User: The target is a gamma-glutamylcyclotransferase family protein from Bacillaceae.

Target sequence: MQNSYLFVYGTLRKGGTNAHYLESATCVKNDCYVEGELHATPYGYPIARFKKGQFIRGELYSVPPKVLETIDELEGYKEGRFTGNEYERVKMNVTVEGETVQAFGYIATDFFEHIVEPIPNGDWMVYCSNQSGR

Starting binder: MSEEEKEKKTEKEIDEELEIIEKILEKQPVLNEEEMKKLRKDLMHALLKKAKELTKGSKKSTTLVQNARILFRRIFDKFVEEQLKKQAELAQ

Predicted structure:
Amino acid sequence: MQNSYLFVYGTLRKGGTNAHYLESATCVKNDCYVEGELHATPYGYPIARFKKGQFIRGELYSVPPKVLETIDELEGYKEGRFTGNEYERVKMNVTVEGETVQAFGYIATDFFEHIVEPIPNGDWMVYCSNQSGR
Amino acid sequence: MSEEEKEKKTEKEIDEELEIIEKILEKQPVLNEEEMKKLRKDLMHALLKKAKELTKGSKKSTTLVQNARILFRRIFDKFVEEQLKKQAELAQ
């Protein structure tokens, strides 16, 4: 059974509300970027969309297959779901200290259409710290 | 809130509700693909909005909203399975 690389940018990040899902995975790098735009939902979690010229800050993990399955369920991704997924798990080019590593990541579908707002600078943990006390 | 509402989500009560829902869904008219997709999207958004509202101010609000999402997906996937079974039966 082979581990997969997973880029995480939201609640799965260290200090995030779902970080415990990665407790048995290996953090490969704490400070990574993918090209894209980060948005906040009104529900307490972010989404990512492809966007040229913008960057999302995140972390890179090596995850066992069973951990990836659990995270798929968390993100609402199921291969071949007839009614569609909230997120799709795709391969992304992750920038790590100027080099590129391919990893899985979760990209929003049109489920989130019209309910999201951009997060400046693409950093969920900074966004959340600025929301503290609300 | 009444104690009845607090007990509504116990693991045992959730299992019993799922069985009842399955029997009701088995008898429902058949929806097409577009109707199922729209229903899923509309119901999930309504659920998330209500869950966030009911848990506002709780330190565990995000976790509770997330659990509601996971539960809803499991229930709705079962609904879709029954719909597809009915579609296959009608095509014979």
């Amino acid at each position: 059974m082979q581990n997969s690389y997973l880029f995480v940018y939201g609640t799965l990040r260290k200090g995030g509300t779902n970080a415990h899902y990665l407790e048995s995975a290996t953090c490969v790098k704490n400070d990574c970027y993918v090209e894209g735009e980060l948005h906040a939902t009104p529900y307490g979690y972010p989404i990512a969309r492809f966007k040229k010229g913008q960057f999302i800050r995140g972390e890179l993990y090596s995850v066992p297959p069973k951990v990836l399955e659990t995270i798929d369920e968390l993100e609402g991704y199921k291969e071949g779901r007839f009614t569609g997924n909230e997120y799709e798990r795709v391969k992304m080019n992750v920038t790590v200290e100027g080099e590129t590593v391919q990893a899985f990541g979760y990209i929003a579908t049109d489920f989130f259409e019209h309910i999201v707002e951009p997060i400046p600078n693409g950093d969920w943990m900074v966004y959340c710290s600025n929301q503290s006390g609300r | 809130m009444s104690e009845e509402e607090k007990e509504k989500k116990t693991e045992k009560e959730i299992d019993e509700e799922l069985e009842i829902i399955e029997k009701i869904l088995e008898k429902q008219p058949v929806l097409n693909e577009e109707e199922m997709k729209k229903l899923r999207k509309d119901l999930m958004h309504a659920l998330l909005k209500k869950a966030k509202e009911l848990t506002k101010g709780s330190k565990k609000s995000t976790t509770l909203v997330q659990n509601a999402r996971i539960l809803f997906r499991r229930i709705f996937d079962k609904f879709v399975e029954e719909q597809l079974k009915k579609q296959a039966e009608l095509a014979q």

All structures and binding changes come from a model that predicts and scores each variant's interface, with nothing measured.

What do the binder mutations Met44Tyr and Leu48Ile do?

Advisor: Met44 rests against target Phe111, and Leu48 against target Tyr43. The pair scores below the start, which remains the working design. The model cannot place this binder reliably, so contacts offer no explanation.

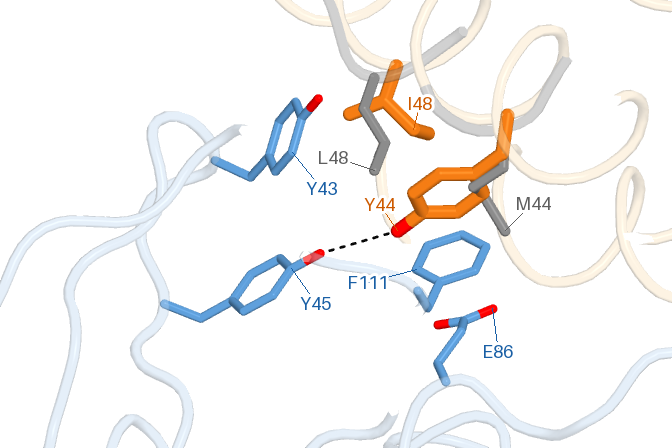
Met44Tyr and Leu48Ile near target Tyr43 and Phe111, with old side chains gray, new ones orange and target residues blue. Only one of the repeated predictions is pictured each time, with dashes for its possible hydrogen bonds; the text goes by what most predictions agree on, which may be fewer bonds.

User: What about Leu48Phe?

Advisor: Replacing the leucine beside target Tyr43 leaves the ranking about level. Phe48 reaches both Tyr43 and Phe111 on the target, so a larger ring seems to fit without adding much.

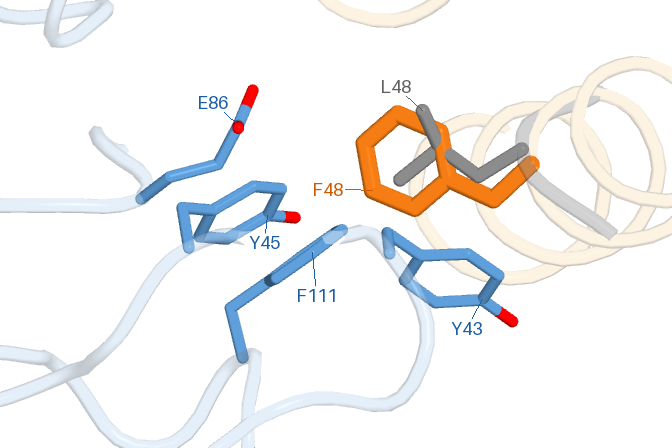
Leu48Phe with target Tyr43 and Phe111.

User: And Met44Arg with Asp77Ala?

Advisor: Met44 touches target Phe111, while Asp77 forms a salt bridge with target Arg81. This design ranks far lower and has no dependable pose. Adding charge beside an aromatic ring or removing the bridge could each be responsible.

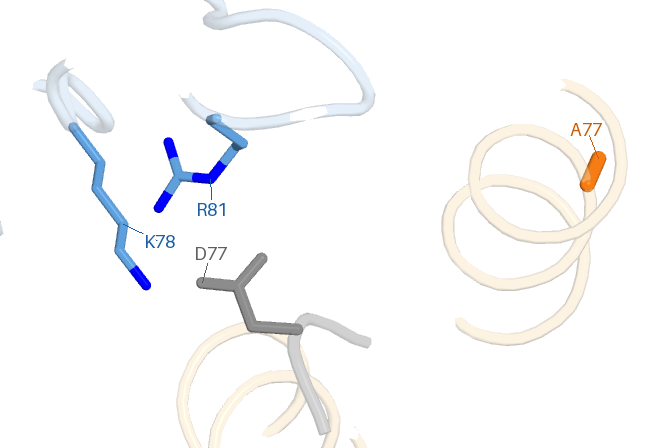
Asp77Ala, overlaid on the earlier design's pose, near target Lys78 and Arg81.

User: How do Lys38Glu and Arg40Phe fare?

Advisor: Lys38 has no stable target contact, and Arg40 sits near the similarly charged target Arg81. The score hardly moves. Glu38 stays unengaged, and Phe40 lies against target Glu86 and Phe111. Any relief from repulsion may be offset by hydrogen bonds lost elsewhere.

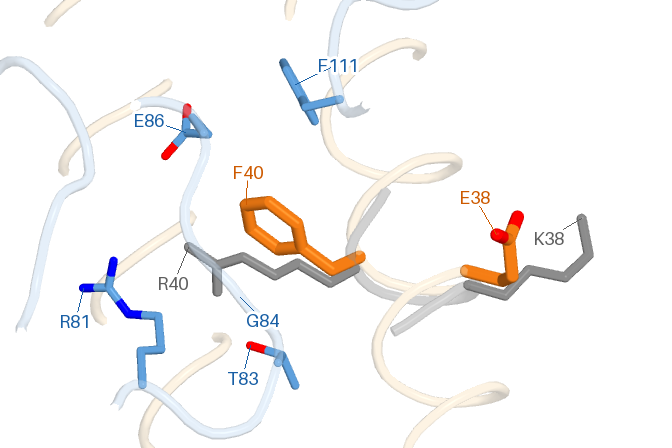
Arg40Phe and Lys38Glu with target Arg81, Glu86 and Phe111.

User: What happens with His45Asp and Leu48Ile?

Advisor: His45 hydrogen-bonds to target Tyr43 and the backbone of target Phe111, and Leu48 touches that same tyrosine. The design ranks alongside the start. Ile48 keeps its contact while Asp45 only grazes target His114, suggesting that the histidine's bonds are dispensable.

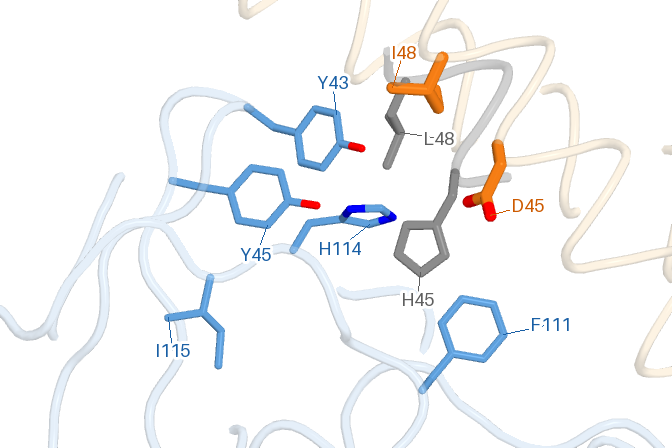
His45Asp and Leu48Ile near target Tyr43, Phe111 and His114.

User: Lys41Met with Asp77Trp?

Advisor: Lys41 bonds to the backbone of target Asp110 and touches target Phe111; Asp77 pairs with target Arg81. The combination underperforms in silico, and its placement is uncertain. Losing the salt bridge is a plausible cause, though neither mutation is isolated.

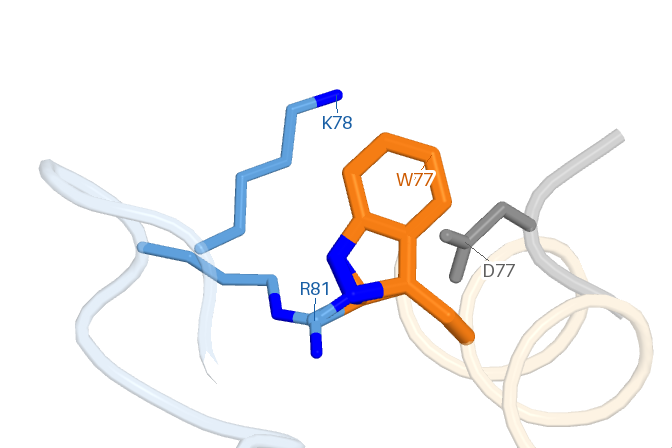
Asp77Trp beside target Lys78 and Arg81.

User: How about Lys41Val and Lys52Ser?

Advisor: These lysines hydrogen-bond to the target backbone at Asp110 and Pro42, respectively. The score is essentially unchanged. Val41 still meets target Phe111, and Ser52 just brushes target Pro42 and Tyr43, so neither bond appears essential.

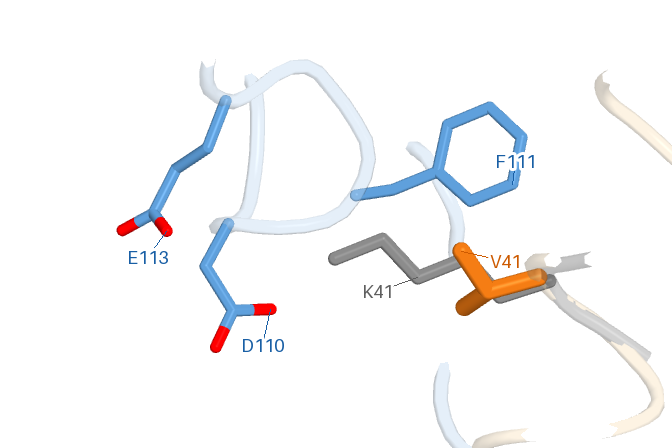
Lys41Val near target Asp110 and Phe111.

User: What does Leu48Ile do alone?

Advisor: With this change to the residue facing target Tyr43, the design scores on a par with the start. Ile48 preserves that packing, which points to Met44Tyr, alone or in combination, as the likely problem in their earlier pairing.

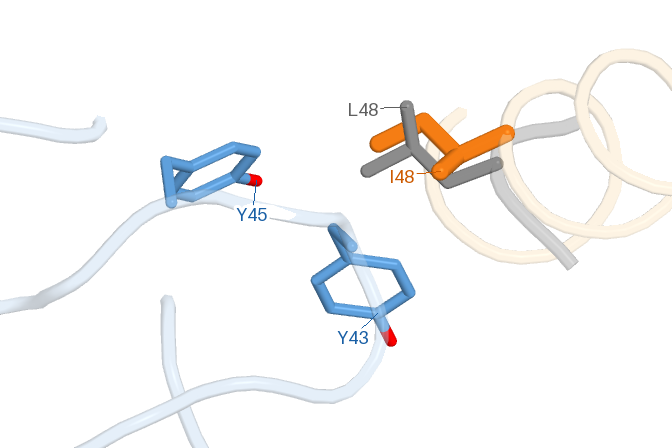
Leu48Ile with target Tyr43 and Tyr45.

User: And Leu48Val?

Advisor: Shortening the same side chain at target Tyr43 makes little difference to the rank. Val48 still reaches the ring, so the position seems to accept hydrophobic residues of several sizes.

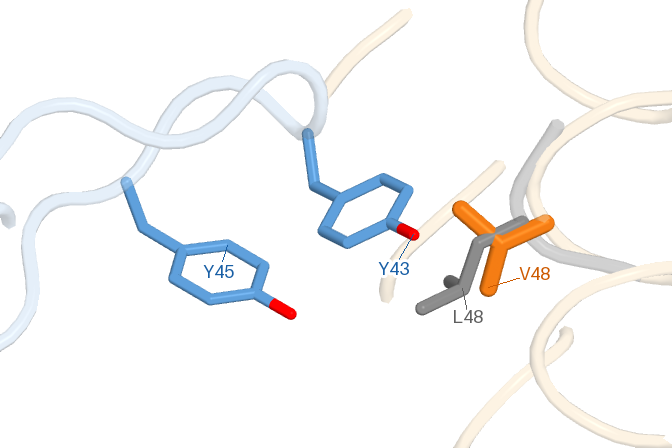
Leu48Val with target Tyr43 and Tyr45.

User: What about Leu48Arg plus Asp77Tyr?

Advisor: Leu48 leans on target Tyr43, and Asp77 bridges to target Arg81. This design scores far below the start, with no trustworthy pose. A charge at a hydrophobic contact and the missing acid are both possible causes.

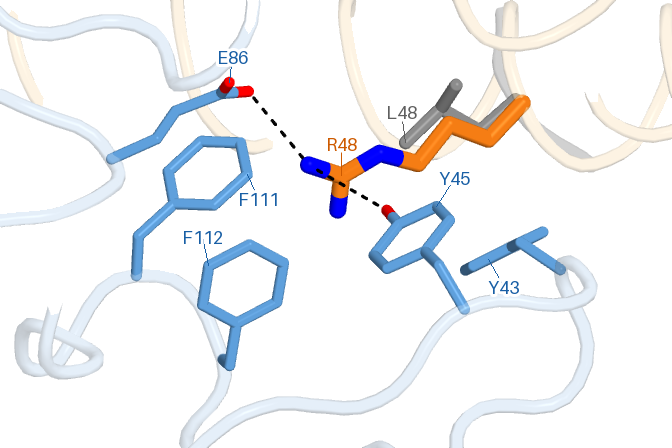
Leu48Arg among target Tyr43, Tyr45 and Phe111.

User: His45Lys with Gln66Glu?

Advisor: His45 engages target Tyr43 and Phe111, and Gln66 touches target Leu74. The result is roughly a tie, so the start is still the working design. Lys45 makes no lasting contact, while Glu66 adds a hydrogen bond to target Asn18. The effects may cancel, or both may be small.

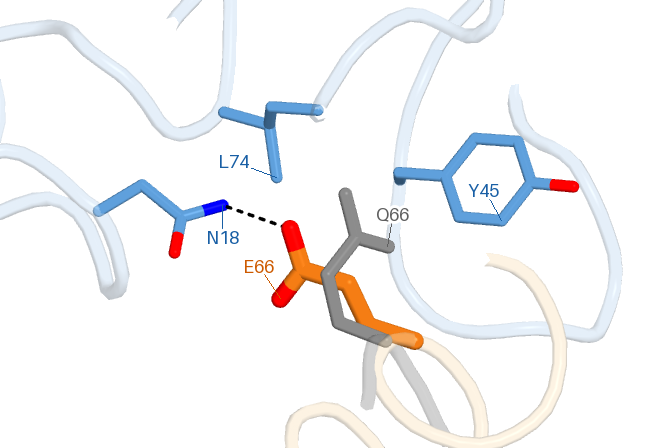
Gln66Glu near target Asn18 and Leu74.

User: How do Lys49Phe and Val65Ile fare?

Advisor: Both original residues only skim target Tyr43. The pair outperforms the start in silico and becomes the working design. Phe49 and Ile65 both settle against that tyrosine, probably covering its ring more fully, although their contributions cannot be separated here.

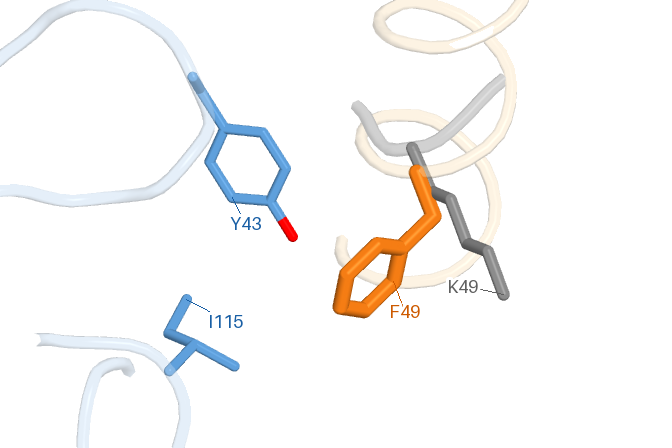
Lys49Phe beside target Tyr43 and Ile115.

User: What do His45Leu and Asp77Trp do?

Advisor: His45 contacts target Phe111, and Asp77 pairs with target Arg81. This ranks lower than the working design. Leu45 scarcely reaches the target, while Trp77 lies against target Lys78 and Phe82. Binder Glu33 and Met36 lose that phenylalanine, so the bulky ring may disturb nearby packing as well as removing the bridge.

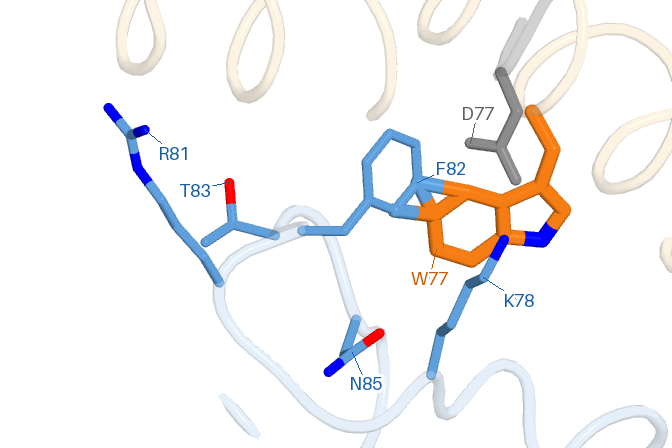
Asp77Trp near target Lys78, Arg81 and Phe82.

User: And Leu48Val with Ile65Val?

Advisor: Leu48 and Ile65 both press against target Tyr43. Trimming them puts the score below the working design's. Val48 keeps the contact, but Val65 loses it. Since Leu48Val is neutral in the starting binder, the extra reach of Ile65 probably matters.

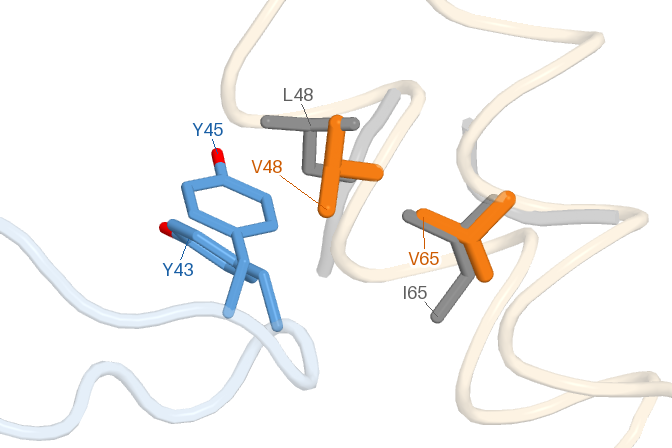
Leu48Val and Ile65Val with target Tyr43 and Tyr45.

User: What happens with Arg40Leu and Arg69Asp?

Advisor: Arg40 lies near target Arg81. Arg69 packs against and hydrogen-bonds to target Tyr45, and forms a salt bridge with target Glu86. The design underperforms heavily in silico and cannot be positioned reliably. Asp69 might repel that glutamate, though Leu40 could also contribute.

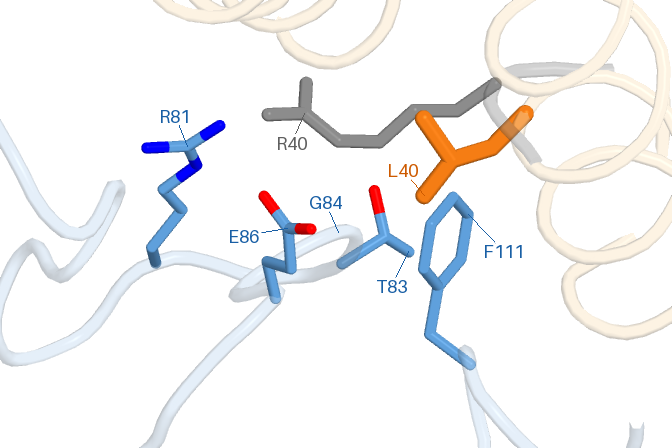
Arg40Leu near target Arg81, Thr83 and Glu86.

User: What about Arg69Met?

Advisor: This gives up the arginine's polar bonds to target Tyr45 and Glu86. It scores far above the working design and is carried forward. Met69 keeps the tyrosine packing, binder Met44 now meets target Glu86, and binder Arg40 reaches target Thr83 and the Gly84 backbone. A flexible, neutral side chain may be cheaper to bury here than a charged one, even one with a salt bridge.

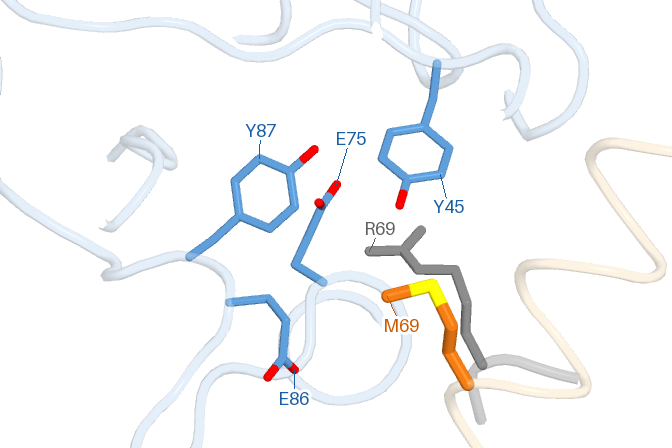
Arg69Met with target Tyr45 and Glu86.

User: Thr55Ser with Arg73Asn?

Advisor: Thr55 has no persistent target contact. Binder Arg73 bonds to the backbone of target Glu73, touches target Gly76 and bridges to target Glu86, but sits close to target Arg81. The pair ranks higher, and both mutations join the working design.

Ser55 remains unengaged, while Asn73 rests against target Arg81 and hydrogen-bonds to target Glu86. Binder Met69 shifts from target Tyr45 to that glutamate. Relief of charge repulsion is the likely benefit, though Arg73Asn is not tested alone.

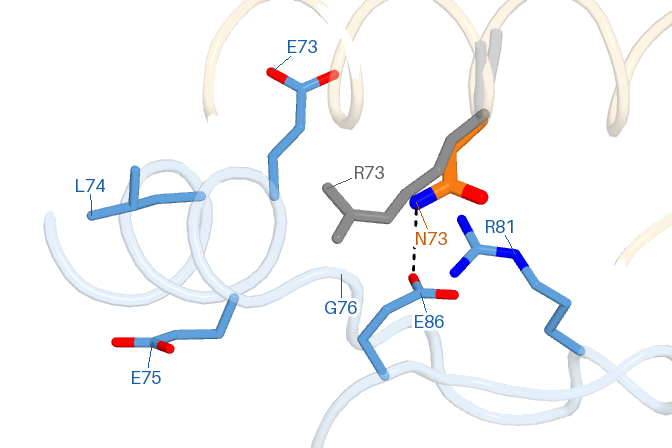
Arg73Asn among target Glu73, Arg81 and Glu86.

User: How about Glu33Gln and Asn73Asp?

Advisor: Glu33 touches target Phe82, and Asn73 contacts target Arg81 and Glu86. This scores far below the working design. Gln33 keeps its packing and adds a backbone hydrogen bond, but Asp73 puts a negative charge beside target Glu86. Trading a hydrogen bond for repulsion probably explains the drop, although the mutations are not separated.

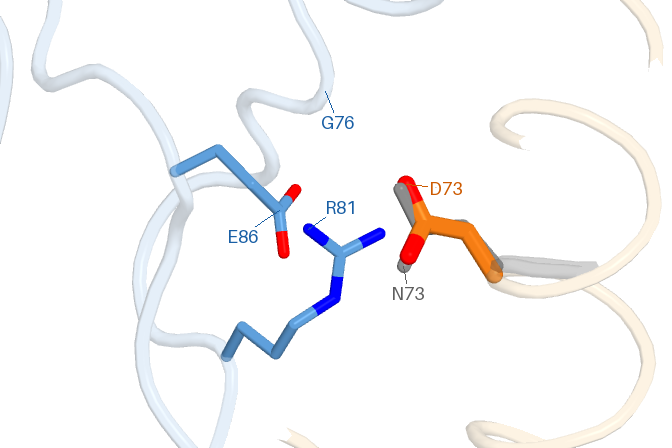
Asn73Asp with target Arg81 and Glu86.

User: Which design ranks highest overall, and what does this target want?

Advisor: The best carries Lys49Phe, Thr55Ser, Val65Ile, Arg69Met and Arg73Asn. It ranks far higher than the start, with a confidently predicted interface.

Its sequence: MSEEEKEKKTEKEIDEELEIIEKILEKQPVLNEEEMKKLRKDLMHALLFKAKELSKGSKKSTTLIQNAMILFNRIFDKFVEEQLKKQAELAQ

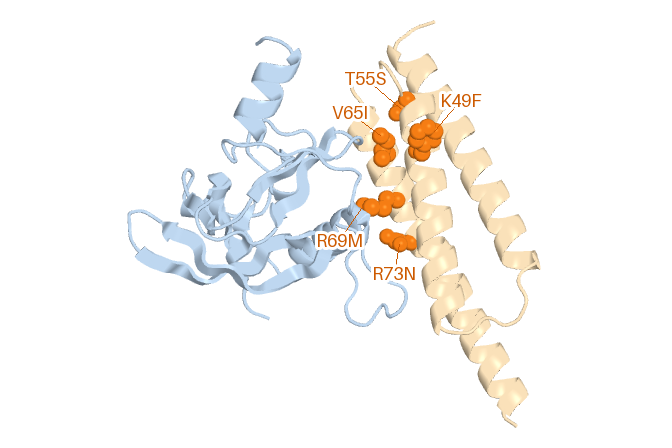
The whole final complex, with the target pale blue, the binder pale orange and side chains that differ from the start as orange spheres.

The predictions favor hydrophobic cover for target Tyr43 and Phe111, supplied by binder Met44, Ile65 and a nonpolar residue at 48. Phe49 arrives with Ile65 but is not among the final contacts, so its role is less certain. Near target Glu86, they favor neutral binder residues: methionine at 69, the clearest single improvement, and a hydrogen-bonding amide at 73. Binder Asp77 complements target Lys78 and Arg81, while binder Glu33, Met36, Val80 and Leu84 gather around target Phe82.

Binder positions 40, 41, 45 and 52 tolerate some substitution. Judging from paired mutations, the predictions argue against acids at binder positions 69 and 73, tyrosine or arginine at 44, arginine at 48, and replacing Asp77.